# Nanobody variants against acyl-coenzyme A thioesterase 13

Target, acyl-coenzyme A thioesterase 13 from Malvaceae: MEGEKLPRISRKGIQEYLNKEMPHVELQNITAKGLIIDHARKGFVRCTFIIPPSASDAHGNWQVGAIATIVDIVASMAICTETAIIRGNVTMDYNISYYSSAKIQEEVEIVAKVVGNKGKLSSTRVEVKKKDDGELIAIAKQWTASNEFRAPWINHPSKL

Starting nanobody, numbered sequentially along the chain: EVQLVESGGGLVKPGGSLRLSCAASGFRIEWNTMAWFRQAPGKEREFVSKIDSDGIIDYADSVKGRFTISRDNAKNSLYLQMNSLRAEDTAVYYCARERLYDGKRAYIWGQGTLVTVSS

The predicted pose of the binder on its target:
């Protein structure tokens, strides 16, 4: 259980958390900078993203590892909208299937849905599509364990 | 090439109705946030309504209950049904596609269609 009050879970709150620069998040910064949360509701997040050059391979294709990273980030946001847990999510099992490639500067939609919860475990499905024509880029499923971690700053009254 | 072509504007008496259409080409509307905006003479362009890729709809307070946005994915077309029209609804109406530009939301605009509400 979070401290005195649950954090406000909203599109704006999640966007501010995503934009927050923190130590040791260099992979997130490289792969997900500029990710925009279009809509968030309980168990659901929809995002828009333009593929940056830093996340491309030598052929100008969005790197599959970069896709996997941003998908994991967005899945965690969907879990946050369901559970109100800001941190402590640990991916336990992750399957991603790639259906097509996408190029630098293409605009994509990333939708994550929580499809089940059991105790501290959450199951999510994430779909990645091109916004121009809806072409499917990737589908992912993952199981995530909530490892509730009492951080001192979460349990103290502070202005976050 | 992305194009948005509005039609259906015209002259109508107060209390009347019009249906605006927007034919899209070069992209599929169902995967995008589509919007209607309007611009009265001498005023800035203002939001009227939008429908996102999930089908979630939003309206400006000034048109809520009178205007209905819809789309036909098979025809790749966006519509605005305007009922109970008032003189203040007189404007050029623009179809728009929302896009990211430089990390911010922006719009690709159609040419506009004029709606005049007068006695």
């Amino acid at each position: 259980m979070e401290g005195e009050k649950l954090p406000r879970i909203s599109r704006k709150g999640i966007q501010e958390y995503l934009n927050k620069e923190m130590p040791h998040v260099e992979l997130q910064n490289i792969t997900a900078k500029g990710l925009i949360i279009d809509h968030a509701r309980k168990g659901f997040v929809r995002c828009t993203f333009i593929i940056p050059p830093s996340a491309s391979d030598a052929h100008g294709n969005w790197q599959v590892g970069a896709i996997a990273t941003i998908v994991d980030i967005v899945a965690s946001m969907a879990i946050c909208t369901e559970t109100a847990i800001i941190r402590g999510n640990v991916t336990m099992d992750y399957n991603i299937s790639y259906y097509s490639s996408a190029k630098i500067q293409e605009e994509v939609e990333i939708v994550a849905k929580v499809v089940g919860n059991k105790g501290k475990l959450s199951s999510t499905r994430v779909e990645v599509k091109k916004k121009d024509d809806g072409e499917l880029i990737a589908i992912a499923k993952q199981w995530t364990a909530s490892n509730e971690f009492r951080a001192p700053w979460i349990n103290h009254p502070s202005k976050l | 090439e992305v194009q948005l072509v509005e039609s259906g504007g015209g002259l109508v008496k107060p209390g009347g109705s019009l249906r605006l259409s927007c034919a899209a080409s070069g992209f599929r509307i169902e995967w995008n946030t589509m919007a209607w905006f309007r611009q009265a003479p001498g005023k800035e362009r203002e939001f009227v309504s939008k429908i996102d890729s999930d089908g979630i709809i939003d309206y400006a307070d000034s048109v809520k209950g009178r205007f209905t946005i819809s789309r036909d994915n098979a025809k790749n077309s966006l519509y605005l049904q305007m009922n109970s029209l008032r003189a203040e609804d007189t404007a050029v109406y623009y179809c728009a596609r929302e896009r990211l530009y430089d990390g911010k939301r922006a719009y690709i605009w159609g040419q506009g269609t004029l709606v005049t509400v007068s006695s």

None of these binders was made or assayed; all structures and binding effects are predictions.

## 1. R28I/D52L

R28I/D52L is predicted to impair binding relative to the starting design, which remains the reference. In the binder's CDR1, Arg28 forms a backbone hydrogen bond with target Asp132 and rests against target Asp133. In CDR2, Asp52 forms a salt bridge with target Arg46. The variant cannot be placed reliably, but leucine's inability to pair with arginine is a plausible cost.

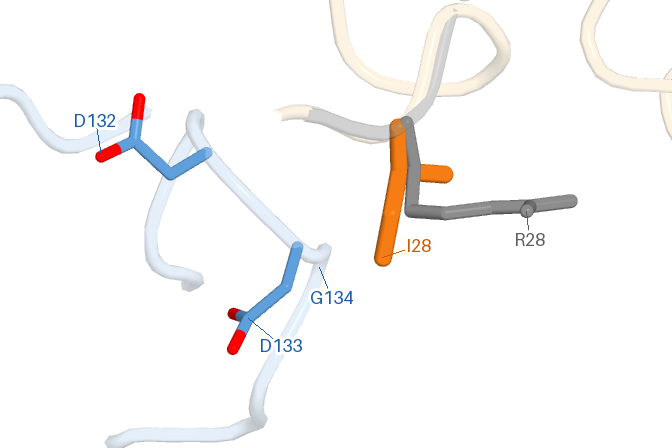
R28I overlaid on the reference pose near target Asp132 and Asp133, with the old side chain gray, the new one orange and target residues blue. The close-ups each come from a single predicted structure, whose polar contacts are dashed; some don't hold up in repeat predictions, and the text doesn't count them.

## 2. S53E/R105K

Together, S53E/R105K are predicted to impair binding. Binder Ser53 hydrogen-bonds to target Glu109, and Arg105 in CDR3 pairs with target Asp38. The new contacts are uncertain. Lysine preserves the positive charge, so repulsion between binder Glu53 and target Glu109 seems the likelier problem, although the replacements are not separated.

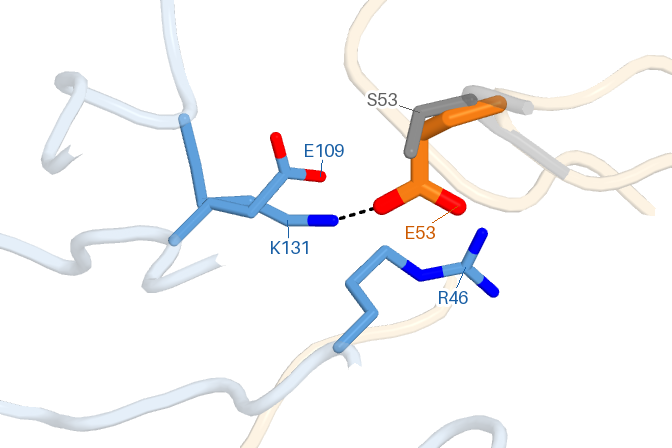
S53E with target Arg46, Glu109 and Lys131.

## 3. N32D/L100A

The N32D/L100A replacements are predicted to impair binding. Binder Asn32 hydrogen-bonds to the backbone of target Lys131, while binder Leu100 covers Ile36, Thr48 and Ile50 on the target's strands. No dependable complex emerges. Aspartate lacks asparagine's side-chain hydrogen-bond donor and alanine offers little surface, so either could contribute.

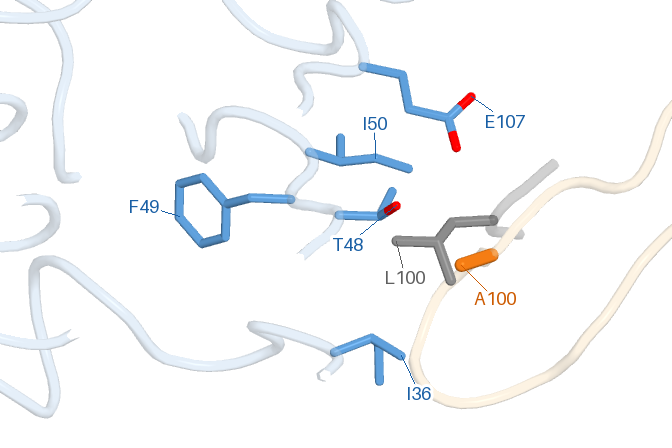
L100A superimposed on the reference pose beside target Ile36, Thr48 and Ile50.

## 4. T33D/D52E

Introducing T33D/D52E is predicted to impair binding. Binder Thr33 only grazes target Arg46, the salt-bridge partner of binder Asp52. Extra negative charge might seem suitable here, yet the variant has no clear binding mode. The longer glutamate may misalign the bridge, or the neighbouring acids may repel each other.

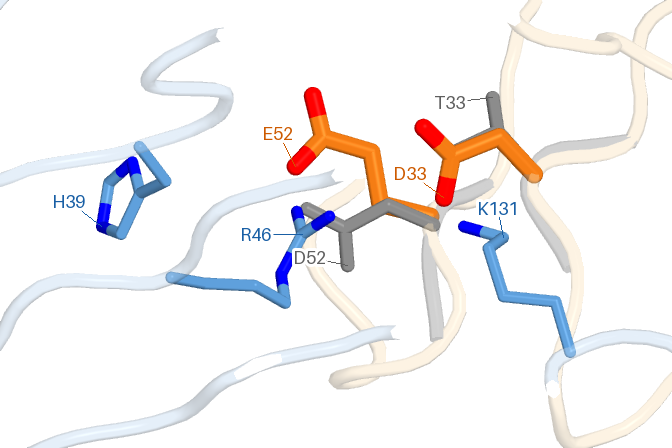
T33D/D52E laid over the reference pose, with target His39, Arg46 and Lys131.

## 5. R97W/R99I

In CDR3, R97W/R99I is predicted to impair binding. Binder Arg97 and Arg99 form salt bridges with target Asp132 and Glu107, respectively. Where the new side chains sit is unresolved, but neither is charged, which probably leaves these target acids without their partners.

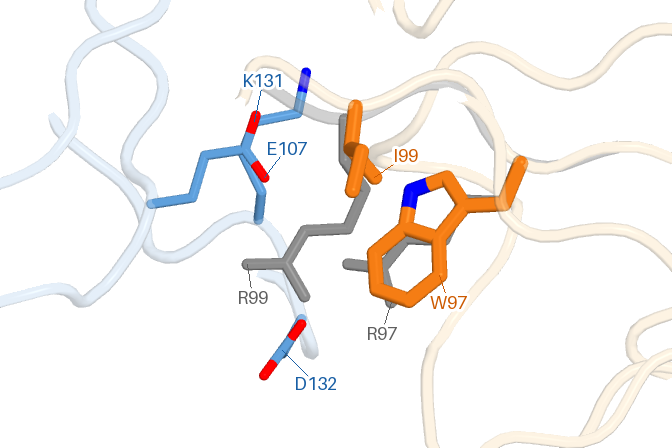
R97W/R99I overlaid on the reference pose near target Glu107 and Asp132.

## 6. D52R

On its own, D52R is predicted to impair binding. It swaps the binder aspartate that pairs with target Arg46 for another positive charge. Although the model gives no trustworthy geometry, turning attraction into repulsion is a reasonable explanation.

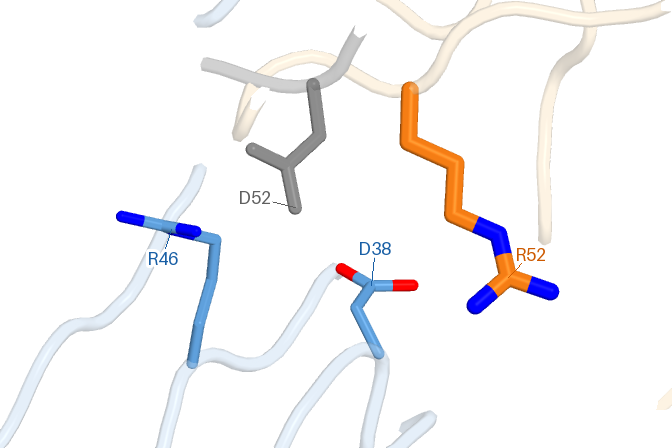
D52R beside target Asp38 and Arg46.

## 7. W31S/S53F

The combination W31S/S53F is predicted to impair binding. Binder Trp31 lies against target Lys129, Lys131, Asp133 and Gly134, a surface that serine is probably too small to cover. Phenylalanine, meanwhile, cannot reproduce the hydrogen bond from binder Ser53 to target Glu109. Both explanations rest on the reference, since the variant's placement is uncertain.

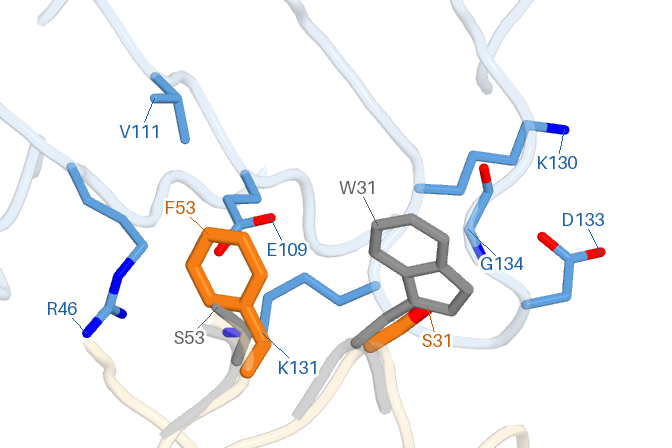
W31S/S53F superimposed on the reference pose, with target Glu109, Lys131, Asp133 and Gly134.

## 8. G103Y

The single replacement G103Y is predicted to impair binding. Binder Gly103 makes only marginal contact with target Ile36, and the variant does not dock convincingly. The contacts do not explain the result; CDR3 may need glycine's backbone flexibility.

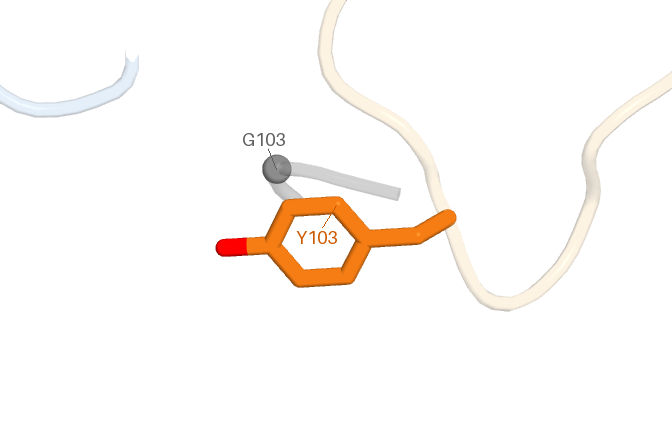
G103Y laid over the reference pose, with no target residue near enough to draw.

## 9. N32E/S53Q

Making N32E/S53Q is predicted to impair binding. Binder Asn32 and Ser53 hydrogen-bond to the target's Lys131 backbone and to its Glu109, respectively, and the new arrangement is undetermined. Glutamate removes a donor and adds negative charge near an aspartate-bearing target loop. Glutamine can still donate, though perhaps with poorer geometry.

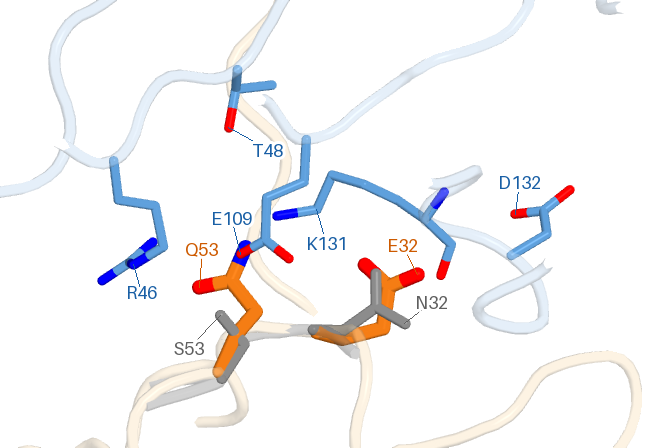
N32E/S53Q overlaid on the reference pose beside target Glu109, Lys131 and Asp132.

## 10. F27D/L100Y

F27D/L100Y is predicted to impair binding, so the starting design is still the reference. Binder Phe27 rests against target Asp132, where another aspartate could be repelled. Tyrosine may also be too bulky for the place of binder Leu100 among target Ile36, Thr48 and Ile50. No reliable structure is available to check either idea.

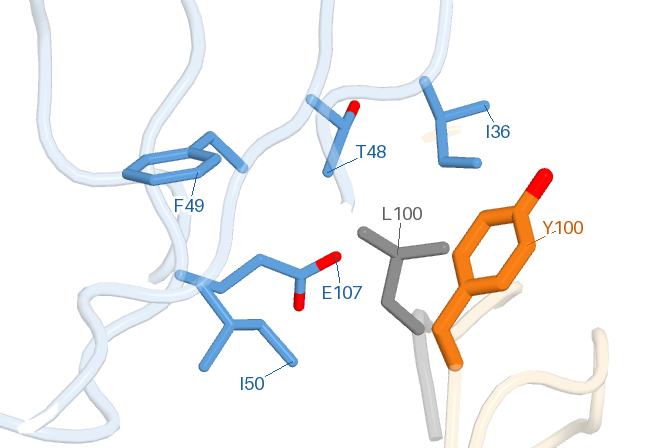
L100Y superimposed on the reference pose near target Ile36, Thr48 and Ile50.

## 11. S53R/K104R

S53R/K104R is predicted to improve binding, and this variant becomes the reference. Where serine offered a hydrogen bond, binder Arg53 forms a salt bridge with target Glu109 and lies against both it and target Arg46. Binder Arg97 also gains a bridge to target Glu107.

The new charge pairing plausibly outweighs Arg53's closeness to positive target Lys129. Binder position 104 has no lasting target contact before or after, though an indirect contribution cannot be excluded.

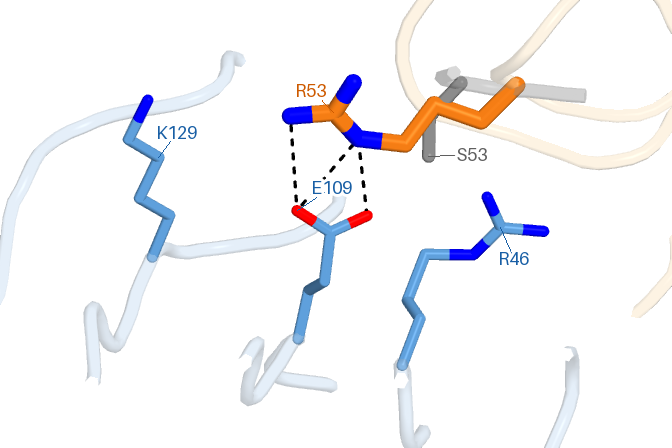
S53R with target Arg46, Glu109 and Lys129.

## 12. L100V/R105M

Against the new reference, L100V/R105M is predicted to impair binding and is dropped. Binder Val100 still touches target Ile36 and Thr48, but loses leucine's contact with target Ile50 and the backbone hydrogen bond to target Glu107. Those losses may account for the result. Neither arginine nor methionine at binder position 105 holds a steady contact here, although the lost charge could matter.

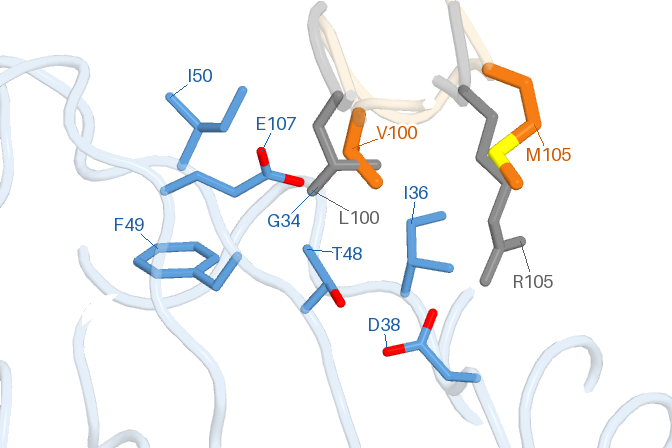
L100V/R105M beside target Ile36, Asp38, Thr48, Ile50 and Glu107.

## 13. R53S/D54E

The pair R53S/D54E is predicted to impair binding, leaving the reference unchanged. Binder position 53 reverts from a salt bridge to a hydrogen bond with target Glu109. Binder Glu54 lies against target Phe44 and Arg46, but its salt bridge moves from target Arg46 to Arg41.

Elsewhere, binder Trp31 loses its backbone hydrogen bond to target Lys131, and binder Arg97 its bridge to target Glu107. New packing by binder Asn32 and Ile56 apparently does not compensate.

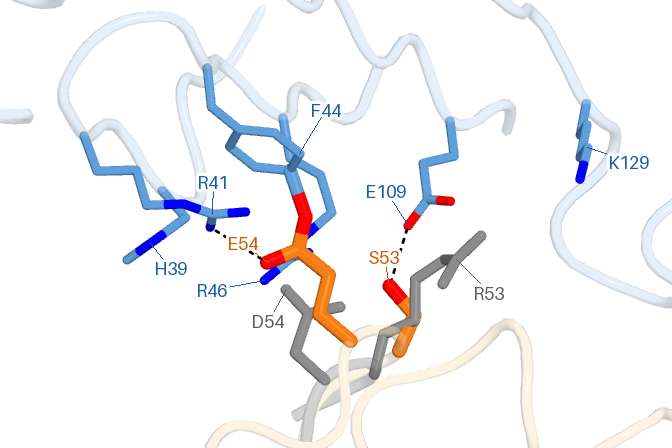
R53S/D54E with target Arg41, Phe44, Arg46 and Glu109.

## 14. N32Q/R99Y

N32Q/R99Y is predicted to impair binding severely and is not kept. Binder Arg99 pairs with target Glu107 and hydrogen-bonds to the backbone of target Gln105. Tyrosine cannot supply that charge, and glutamine may be too long to preserve the bond from binder Asn32 to the target's Lys131 backbone. The variant yields no credible complex.

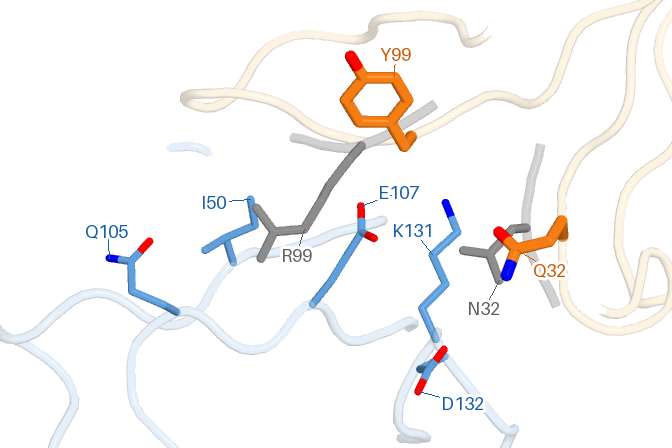
N32Q/R99Y near target Gln105, Glu107 and Lys131.

## 15. W31Y/Y101I

Together, W31Y/Y101I are predicted to improve binding, and both enter the reference. Binder Tyr31 keeps the backbone hydrogen bond to target Lys131 and the packing against target Asp133 and Gly134, but loses tryptophan's contact with target Lys129. Binder Tyr101 only brushes target Ile50, and its isoleucine replacement makes no persistent contact.

The links from binder Arg97 to target Glu107 and from binder Arg99 to target Gln105 also disappear, so the contacts do not explain the gain.

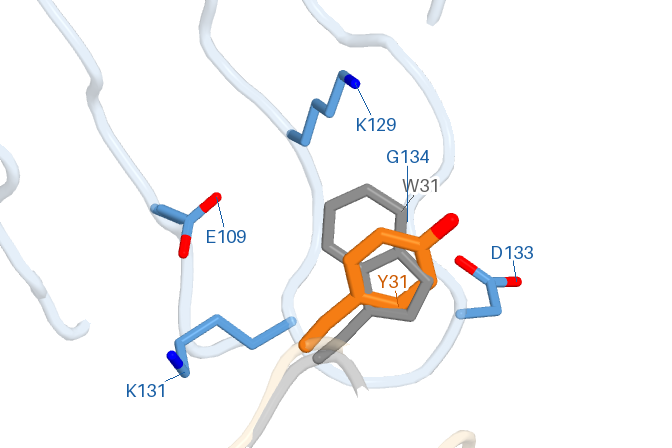
W31Y beside target Lys129, Lys131, Asp133 and Gly134.

## 16. D52F/L100A

Introducing D52F/L100A is predicted to impair binding greatly, and the reference stands. Phenylalanine cannot maintain the salt bridge from binder Asp52 to target Arg46. Alanine removes most of binder Leu100, which here spans target Ile36, Thr48, Phe49 and Ile50, and offers nothing in exchange. Both probably contribute, though the variant's orientation is unresolved.

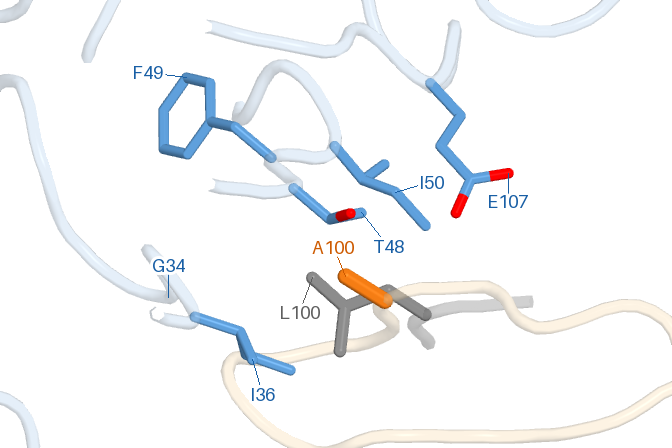
L100A with target Ile36, Thr48, Phe49 and Ile50.

## 17. L100N

By itself, L100N is predicted to improve binding and is carried forward. Binder Asn100 gives up leucine's contacts with target Phe49 and Ile50 but stays against target Ile36 and Thr48. It hydrogen-bonds to the target's Gly34 and Thr48 backbones and Thr48 side chain, and meets target Glu107 through packing and a backbone hydrogen bond. A compact amide thus appears to satisfy polar groups that leucine can only cover.

Nearby, binder Arg105 settles against target Ile36, while binder Glu98 approaches the like-charged target Asp38.

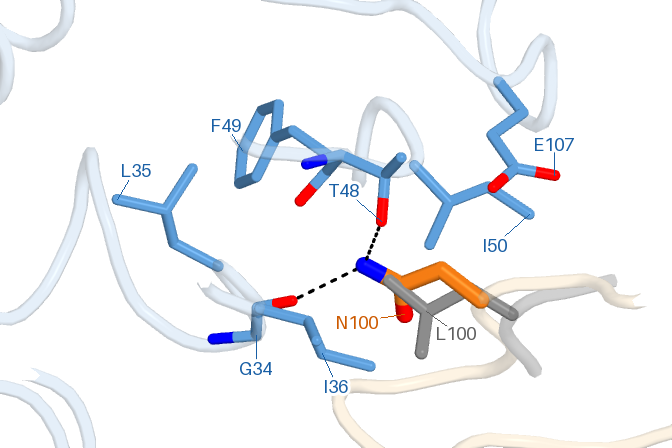
L100N among target Gly34, Ile36, Thr48 and Glu107.

## The resulting design

The best variant overall carries W31Y/S53R/L100N/Y101I/K104R, a set predicted to improve binding greatly over the starting design, and its interface is modelled with confidence.

Sequence: EVQLVESGGGLVKPGGSLRLSCAASGFRIEYNTMAWFRQAPGKEREFVSKIDRDGIIDYADSVKGRFTISRDNAKNSLYLQMNSLRAEDTAVYYCARERNIDGRRAYIWGQGTLVTVSS

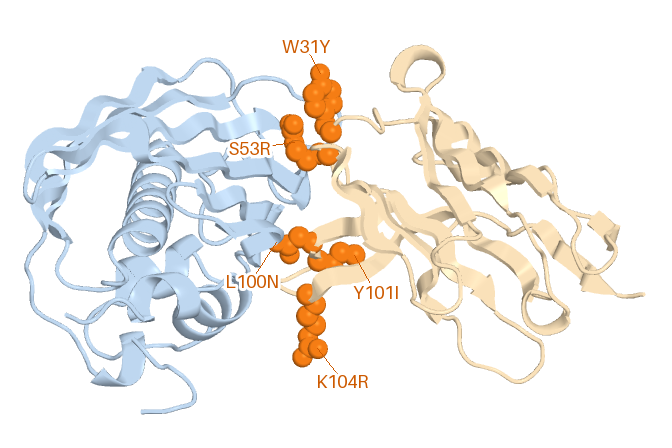
The whole final complex, with the target pale blue, the binder pale orange and side chains that differ from the start as orange spheres.

## What the predictions favor

The predictions favor a binder that matches the target's mixed charges. Binder Asp52 and Asp54 pair with target Arg46, while binder arginines at 53, 97, 99 and, less consistently, 105 meet target Glu109, Asp132, Glu107 and Asp38, respectively.

Along the target's Lys131–Gly134 loop, they favor aromatic side chains at binder positions 27 and 31, supported by hydrogen bonds from the binder's Arg28 backbone and Asn32. At binder position 100, asparagine is preferred to leucine, apparently because it combines packing with hydrogen bonding.

The clearest replacements to avoid are arginine at binder position 52 and tyrosine at 103, each examined alone. Paired replacements argue less directly against lengthening binder Asn32, Asp52 or Asp54, removing the charges at 97 and 99, placing acids at 27 or 53, shrinking 31 to serine, or using alanine, valine or tyrosine at 100.